Designing a nanobody against a MarR family regulator

One phenylalanine stands out at this site: it sits in a loop, with the starting nanobody's side chains gathered around it. It belongs to our target, a DNA-binding transcriptional regulator of the MarR family.

Target sequence: MGKEAGGRMGIVTALVRSSFLVNAVYTESGRTYGLTPQQGQLLCVLMPQPYGMGELGATLGLAKSSLTGLVDRTARRGLVRRRVDPVDRRVVRVELTERGAALAQRFHAETCRQLERLPEELAEPDRAALAVLLGRLVHANEVPDVFMEPGEFGELGEAGSVGDTNDGSPVPAAARAPRPPRLARTAPATRTSATGRRPTGGR

Starting nanobody: QLQLVESGGGLVQAGGSMRLSCAASGSVSNYLVGWHRQAPGKQRELVAAINFMGTKYDDSVKGRFTISRDNTKNTVYLQMNSLKVEDTAVYYCARLDRTLSGKTIYWGQGTQVTVSS

Computed backbone of the complex, before any changes:
Amino acid sequence: MGKEAGGRMGIVTALVRSSFLVNAVYTESGRTYGLTPQQGQLLCVLMPQPYGMGELGATLGLAKSSLTGLVDRTARRGLVRRRVDPVDRRVVRVELTERGAALAQRFHAETCRQLERLPEELAEPDRAALAVLLGRLVHANEVPDVFMEPGEFGELGEAGSVGDTNDGSPVPAAARAPRPPRLARTAPATRTSATGRRPTGGR
Amino acid sequence: QLQLVESGGGLVQAGGSMRLSCAASGSVSNYLVGWHRQAPGKQRELVAAINFMGTKYDDSVKGRFTISRDNTKNTVYLQMNSLKVEDTAVYYCARLDRTLSGKTIYWGQGTQVTVSS
């Protein structure tokens, strides 16, 4: 049913306005902890694991110089650090510090709390259906894991079958991580700095 | 290349306890890591997993098994208490790595746990 004032909203407008809605929550949650939107995004991307600079740039949609500045500023706050891989000293990864992980957890929890209130006017079946449809959308468009679901362990749980690689070989293409997200290329930019919000794949 | 080496398995009587260790040649502190097991004639199944947000356990081991890690030693542990014959399996350590080109699961070679009645 349409609203009395506006009529029925189409899917394109709904997606665009939803991105502004989610971004506003993310920005407000970041303010509580003194995080810029980009710092909040960096912390969330690093929550599941460390990444190399190339992969971070691709995921966050940032050129190398912009990413370097972001990482340096975040490191000066003691929230992230660069680590040379103890096995291959040519590989450098960015990881959360202990303090950064604690802050990321608080930021993530606050963001979840605020986001969960957004659909409160929807009946439970509609909330469930929305989550299913959005999940299918993000999966089909290969959005990277930029925000962890609380208690997310499903991918290890699925790894019990034959055919999984040992010693670091990539899994078959059907189970590969998605290609660089198209979200940044189609979403309106909400600028707070020189960084882009167009994450791309990087190696 | 990341290597995972399990140890601590062996023979134990039902009701007993055992601790498995998984030594990693790289970090475990900011990764999704866990333990799987494979009983004879069955598929490999998740037993326990840990990341920085928390832990997860299969219902069959909840309350009896505890996963933990020592980030300074790059080691993941599985404390197994109140062992049952049904816990007999090869236990594998795993770490999930994400890349833009795919997801890779690194497995150890496994350690046998045998629970006798």
């Amino acid at each position: 049913m349409g609203k009395e004032a506006g009529g029925r909203m189409g899917i394109v407008t709904a997606l665009v306005r939803s991105s502004f809605l989610v971004n506003a929550v993310y920005t407000e949650s970041g303010r509580t902890y003194g995080l810029t939107p980009q710092q909040g995004q960096l912390l969330c991307v690093l929550m599941p694991q460390p990444y190399g600079m190339g992969e971070l740039g691709a995921t966050l949609g940032l050129a190398k110089s912009s990413l370097t500045g972001l990482v340096d500023r975040t490191a000066r706050r003691g929230l992230v650090r660069r680590r040379v891989d103890p096995v291959d000293r040519r590989v450098v990864r960015v990881e959360l510090t202990e303090r950064g992980a604690a802050l990321a957890q608080r930021f993530h929890a606050e963001t979840c709390r605020q986001l969960e209130r957004l659909p409160e006017e929807l009946a439970e079946p509609d909330r469930a259906a929305l989550a299913v449809l959005l999940g299918r959308l993000v999966h089909a468009n290969e959005v990277p894991d930029v925000f962890m679901e609380p208690g997310e362990f499903g991918e290890l749980g699925e790894a019990g079958s034959v055919g999984d690689t040992n010693d670091g070989s990539p899994v078959p293409a059907a189970a590969r991580a998605p290609r660089p997200p198209r979200l940044a290329r189609t979403a309106p930019a909400t600028r707070t700095s020189a960084t882009g919000r167009r994450p791309t794949g990087g190696r | 290349q990341l290597q995972l080496v399990e140890s601590g398995g062996g023979l134990v009587q039902a009701g007993g306890s055992m601790r498995l260790s998984c030594a990693a040649s790289g970090s475990v502190s900011n990764y999704l890591v866990g333990w799987h097991r494979q009983a004879p004639g069955k598929q490999r199944e998740l037993v326990a997993a840990i990341n920085f947000m928390g832990t997860k356990y299969d219902d069959s081991v909840k309350g009896r098994f505890t996963i933990s890690r020592d980030n300074t030693k790059n080691t993941v542990y599985l404390q197994m208490n109140s062992l049952k014959v049904e816990d007999t399996a090869v236990y594998y350590c795993a770490r999930l790595d994400r890349t833009l080109s795919g997801k890779t699961i690194y497995w150890g070679q496994g350690t046998q746990v045998t629970v006798s009645s």

That residue is the target's Phe153, and the nanobody also reaches the target's Met47, Leu96, Leu156 and acidic Asp145 and Glu155. Numbering runs sequentially along each chain, without an antibody scheme. Every structure and binding outcome here is computed, and none is measured. We compare each candidate with the reference, the best design so far.

1. We begin with D97I in CDR3, where the aspartate only grazes the target's Gln49. Think of D97I as a predicted downgrade to binding. Isoleucine grazes the same residue, while the binder's Arg98 leaves target Tyr51 and its Leu100 finds target Thr59. These contacts offer no clear cause.

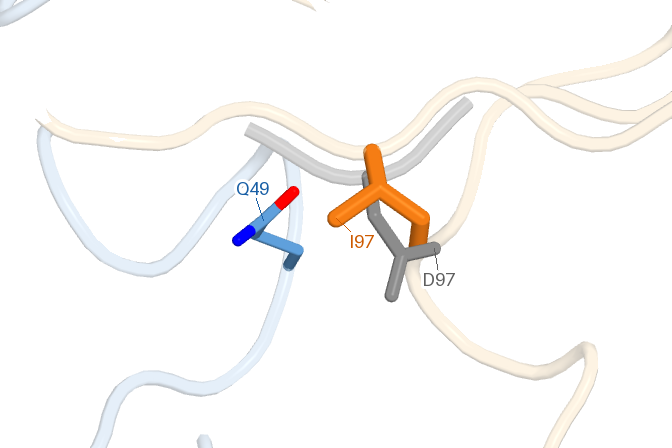
D97I beside target Gln49, with the old side chain gray, the new one orange and the target blue. Dashes in these pictures mark polar contacts in a single prediction; the text follows the consensus of the predictions, so the two can differ.

2. Next come S29Y and N30G in CDR1, with K103R in CDR3. Ser29 has no steady partner, Asn30 touches the target's Gln49, Pro50 and Leu96, and Lys103 forms salt bridges with its Asp145 and Glu155. These swaps likely make a better binder, by prediction, and we carry them forward. In a shifted pose, Tyr29 lies against target Glu95 and Leu96 and bonds to the Leu96 backbone, as Asn30 did. Gly30 keeps only the Gln49 bond, and Arg103 keeps the bridges. The added ring may help, but credit stays with the group.

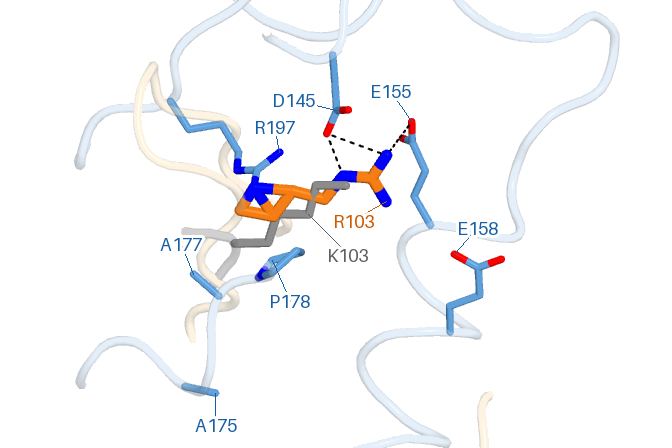
K103R with target residues including Asp145 and Glu155.

3. Now take R95Y, D97E and Y106I in CDR3, where only Asp97 even brushes the target, at Gln49. Looking at these swaps, the computed verdict is unfavorable. They add no contacts, and the binder's Tyr29 and Phe52 lose links to target Leu96. The effect may be indirect, through loop shape.

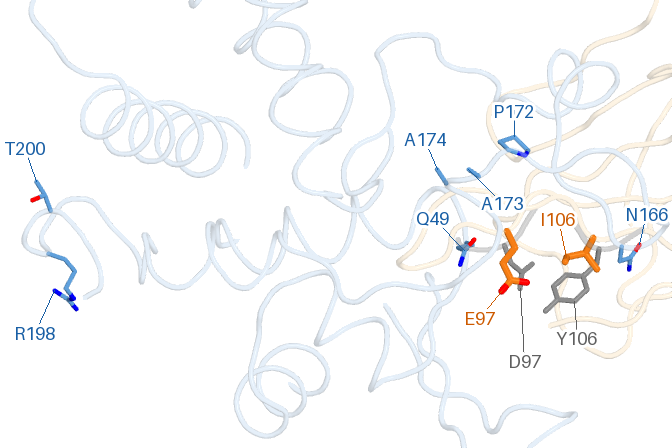
Y106I and D97E with target residues including Gln49, Asn166 and Pro172.

4. G30S replaces a CDR1 glycine whose backbone bonds to that of target Gln49. With G30S, the binder is predicted to hold the target less firmly. Serine rests on target Pro50, the bond disappears and the pose moves. Perhaps glycine's flexibility helps seat the neighboring tyrosine.

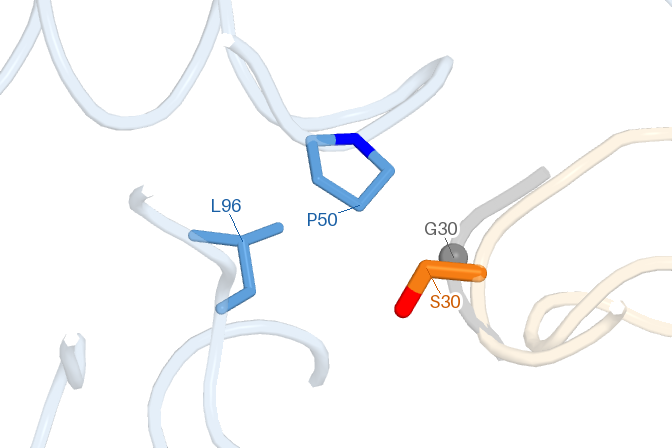
G30S beside target Pro50 and Leu96.

5. This candidate combines L32D and G34K in CDR1 with T99V in CDR3. Leu32 nestles against target Phe153 and Leu156, while Gly34 and Thr99 skim target Leu156 and Glu55, respectively. By the model's reckoning, it binds about as well as the reference, which stays. Asp32 gives up the hydrophobic packing, but Lys34 lies along target Gly154 to Leu156 and Val99 meets target Pro178. Gains and losses may cancel.

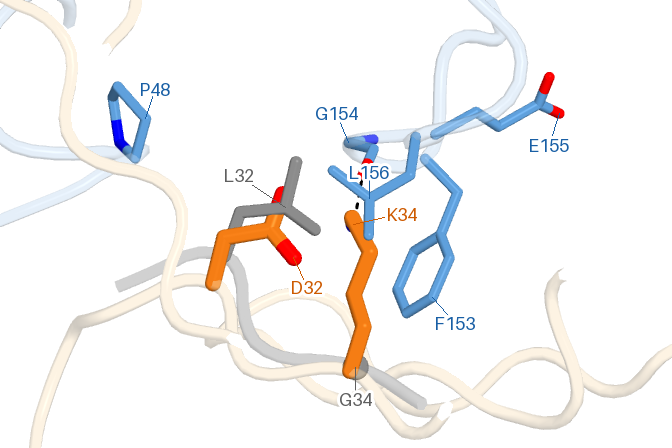
L32D and G34K with target Pro48 and Phe153 through Leu156.

6. Consider Y29M with G102W. Tyr29 engages target Glu95 and Leu96, while Gly102 in CDR3 has no regular partner. Think of this pair as a large predicted downgrade. The binder cannot be placed reliably, so we have no new contacts to read. Losing the tyrosine or crowding CDR3 could be responsible.

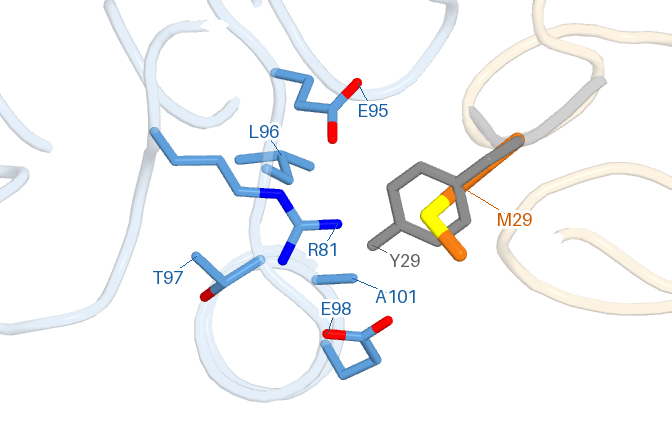
Y29M, overlaid on the earlier design's pose, near target Glu95, Leu96 and Glu98.

7. F52Y adds a hydroxyl to a CDR2 ring that sits against target Met47, Leu96 and Ala101. F52Y in the binder: likely better than the reference, says the model, so we keep it. Tyrosine preserves that packing and bonds to the target's Leu96 backbone. The new bond plausibly explains the gain, even though the binder's Gly30 lets go of target Gln49.

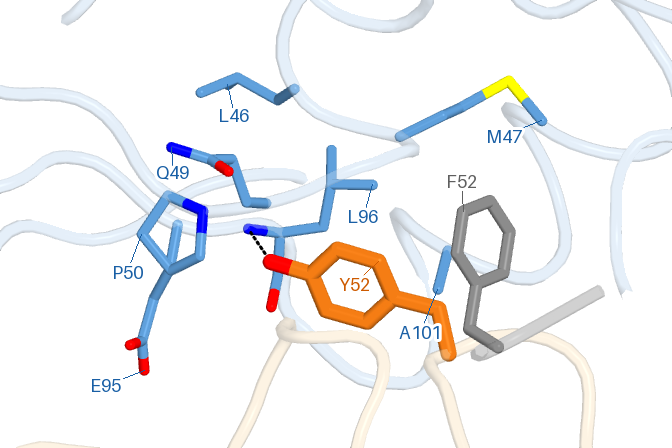
F52Y among target residues including Met47, Leu96 and Ala101.

8. Next are M53Y in CDR2 and A94D in CDR3. Met53 contacts target Gln105, Met148 and Phe153, and Ala94 contacts target Leu156. Looking at this pair, the predicted verdict is favorable, and both join the reference. Tyr53 fits against target Met47, Ala101 and Gln105 and bonds to the Met47 backbone, while Asp94 hardly reaches Leu156. Tyrosine seems the likelier contributor, though neither swap is tested alone.

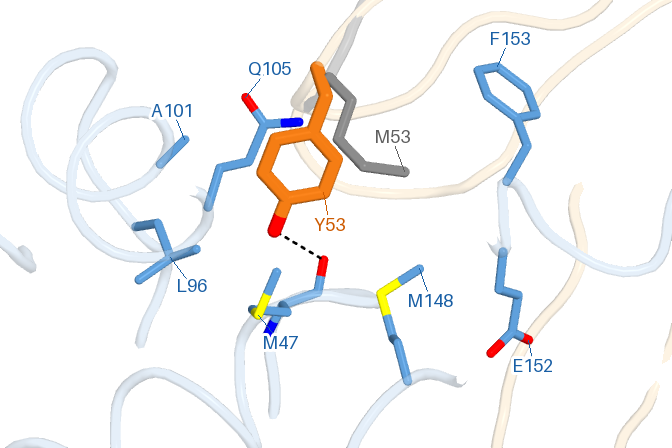
M53Y with target residues including Met47, Ala101 and Gln105.

9. Y29F removes the hydroxyl from a residue that now lies against target Glu95 and Glu98 and bonds to the Leu96 backbone. With Y29F, the binder is expected to hold on far less firmly. The ring settles on target Thr97 and Glu98 without that bond, and the binder's Tyr52 loses its own bond to Leu96. The hydroxyl apparently helps position both loops.

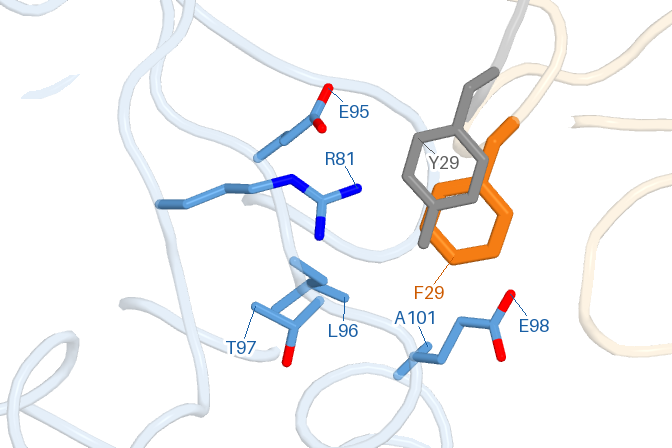
Y29F beside target residues including Glu95 through Glu98.

10. Now we pair G54M in CDR2 with R98K in CDR3. Gly54 grazes target Phe153, while Arg98 contacts target Pro48 and Gln49 and forms salt bridges with Asp145 and Glu152. By the model's reckoning, this is a weaker binder than the reference. Lysine keeps those partners and Met54 leans on Phe153, but the binder's Arg103 loses its bridge to target Asp145, which may be the cost.

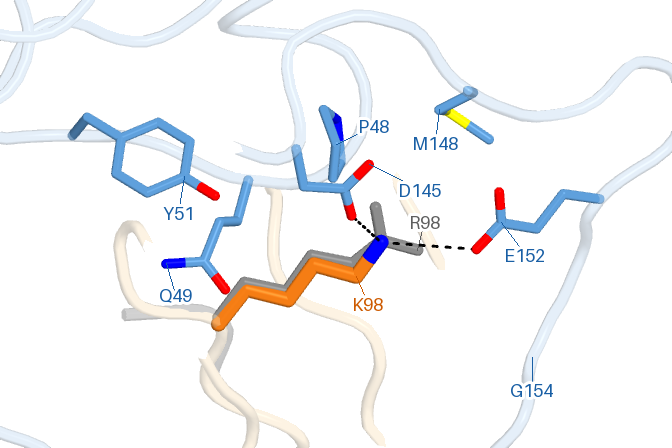
R98K with target residues including Gln49, Asp145 and Glu152.

11. R103Y and T104L change CDR3 neighbors: Arg103 pairs with target Asp145 and Glu155, and Thr104 touches target Pro170. Think of these swaps as a modelled downgrade. Tyr103 hydrogen-bonds to Asp145 but cannot form salt bridges, and Leu104 leaves Pro170. Losing positive charge beside the target's acids is a plausible reason.

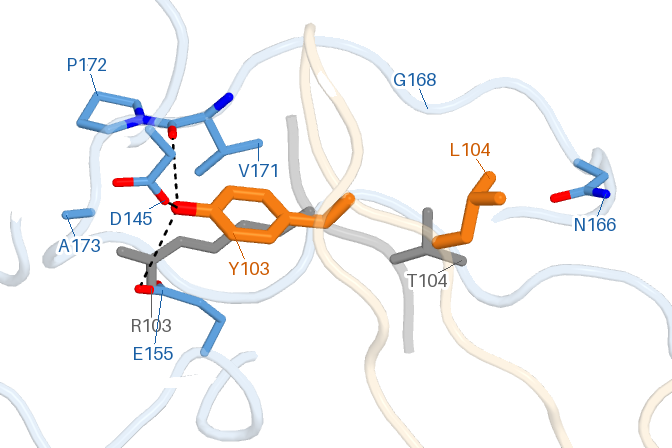
R103Y and T104L with target residues including Asp145, Glu155 and Val171.

12. Y29S and R103K restore starting residues where tyrosine bonds to target Leu96 and arginine pairs with target Asp145 and Glu155. This pair in the binder: likely far poorer than the reference, as computed. Ser29 makes only glancing contact, and Lys103 moves to target Arg176. Lysine does bridge those acids in the starting design, so the shifted pose may matter more than its chemistry.

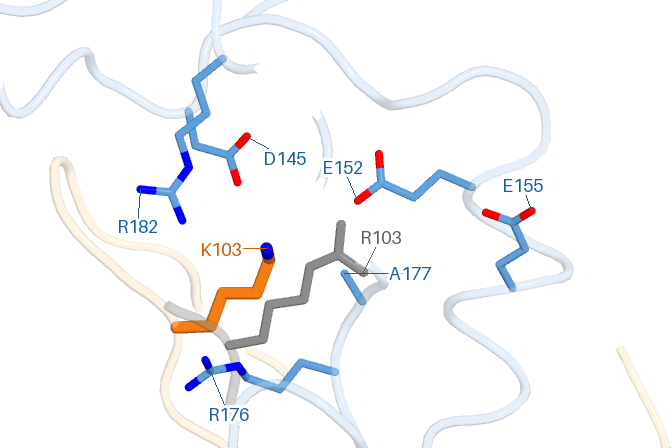
R103K with target residues including Asp145, Glu155 and Arg176.

13. K56R changes a CDR2 lysine resting on target Phe153, and R103I changes the arginine at the target's acidic pair. Looking at these swaps, the predicted verdict is strongly unfavorable. Arg56 stays on Phe153, but Ile103 finds no lasting partner, and the binder's Tyr52 and Tyr53 lose links to target Met47. The missing salt bridges are the likelier cause.

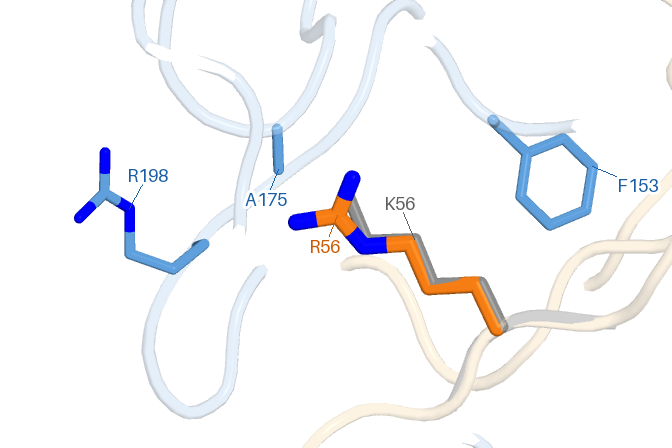
K56R near target Phe153, Ala175 and Arg198, with the old binder overlaid on the new pose.

14. Here Y29S, Y52F and R103K come together. Both tyrosines bond to the target's Leu96 backbone, and the arginine bridges its Asp145 and Glu155. With these swaps, the binder is modelled as holding far less firmly. Ser29 and Lys103 merely skim the surface, and Phe52 retains only target Ala101. Losing the bonds and bridges together probably loosens the interface.

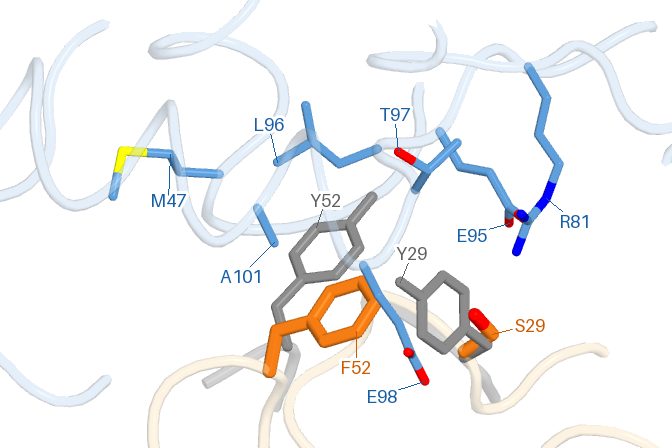
Y52F and Y29S with target residues including Met47, Leu96 and Ala101.

15. N51Y accompanies R103Y. Asn51 in CDR2 lies against target Phe153 and bonds to its backbone, while Arg103 holds the target's acidic pair. By the model's reckoning, this is a much weaker binder. It adopts a different pose, with the binder's Tyr51 touching Phe153 without the bond and its Tyr103 just brushing target Pro181. Bulk at position 51 may compound the lost charge.

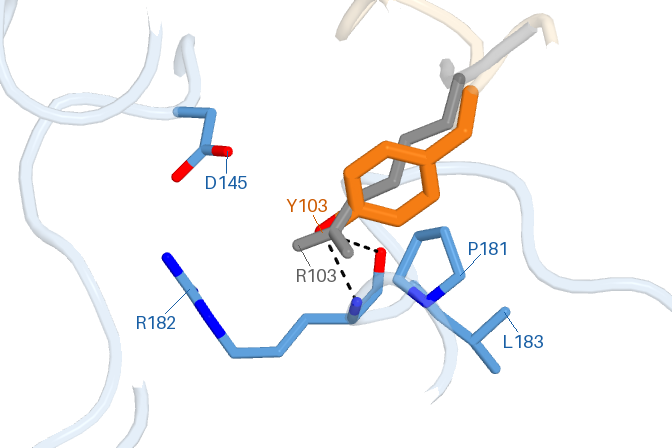
R103Y with target residues including Asp145 and Pro181, with the old binder overlaid on the new pose.

16. Take Y31R in CDR1 and L100Y in CDR3. Tyr31 covers target Gln49 and Pro50, and Leu100 meets target Pro144. Think of the pair as a major predicted downgrade. Arg31 has no stable contact, Tyr100 moves to target Pro180, and the binder's Tyr29 loses its bond to target Leu96. A flat ring may suit Pro50 better than a flexible, charged chain does.

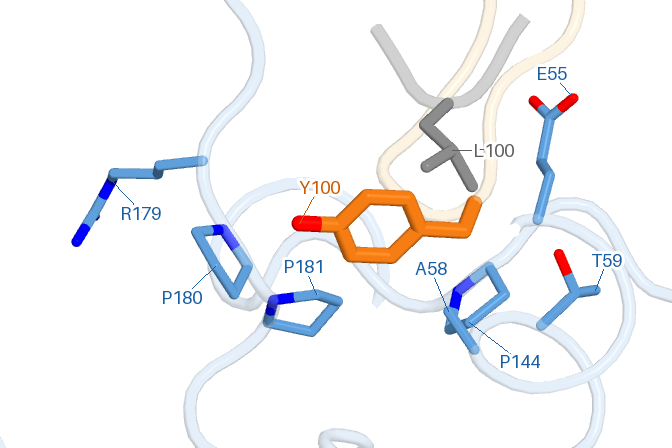
L100Y with target residues including Pro144 and Pro180.

17. L32I and T104I alter a leucine lying against target Phe153, Gly154 and Leu156, and a threonine on target Pro170. These swaps in the binder: likely poorer than the reference, by prediction. Both isoleucines scarcely reach the target, and the binder's Tyr53 loses its bond to target Met47. Side-chain shape may matter here as well as hydrophobicity.

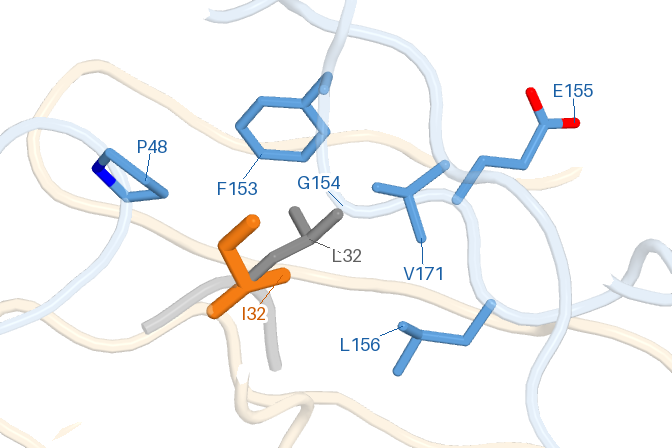
L32I with target residues including Phe153, Gly154 and Leu156.

The best design overall is candidate 8, predicted to bind far better than the start, with a confidently modelled interface. It carries S29Y, N30G, F52Y, M53Y, A94D and K103R.

Final sequence: QLQLVESGGGLVQAGGSMRLSCAASGSVYGYLVGWHRQAPGKQRELVAAINYYGTKYDDSVKGRFTISRDNTKNTVYLQMNSLKVEDTAVYYCDRLDRTLSGRTIYWGQGTQVTVSS

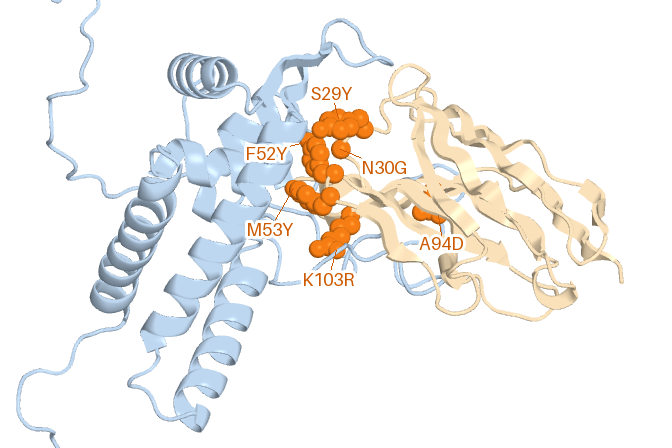
The whole final complex, with the target pale blue, the binder pale orange and side chains that differ from the start as orange spheres.

So what does this target want? The predictions favor tyrosines at binder positions 29, 52 and 53, which combine packing with hydrogen bonds to the target's backbone at Leu96 or Met47. Single swaps support the hydroxyls at 29 and 52, and glycine over serine at 30, while the case for 53 rests on a paired swap.

They also favor arginines at binder positions 98 and 103, facing the target's Asp145, Glu152 and Glu155. The binder's Tyr31 covers target Pro50, and its Leu32 and Asn51 fit around target Phe153. These preferences come from combined swaps and are less certain.

By the same predictions, avoid stripping the tyrosine hydroxyls or removing the charge at binder position 103. And do not assume that a residue with little contact is free to change: binder position 97 hardly meets the target, yet isoleucine there weakens the computed binding.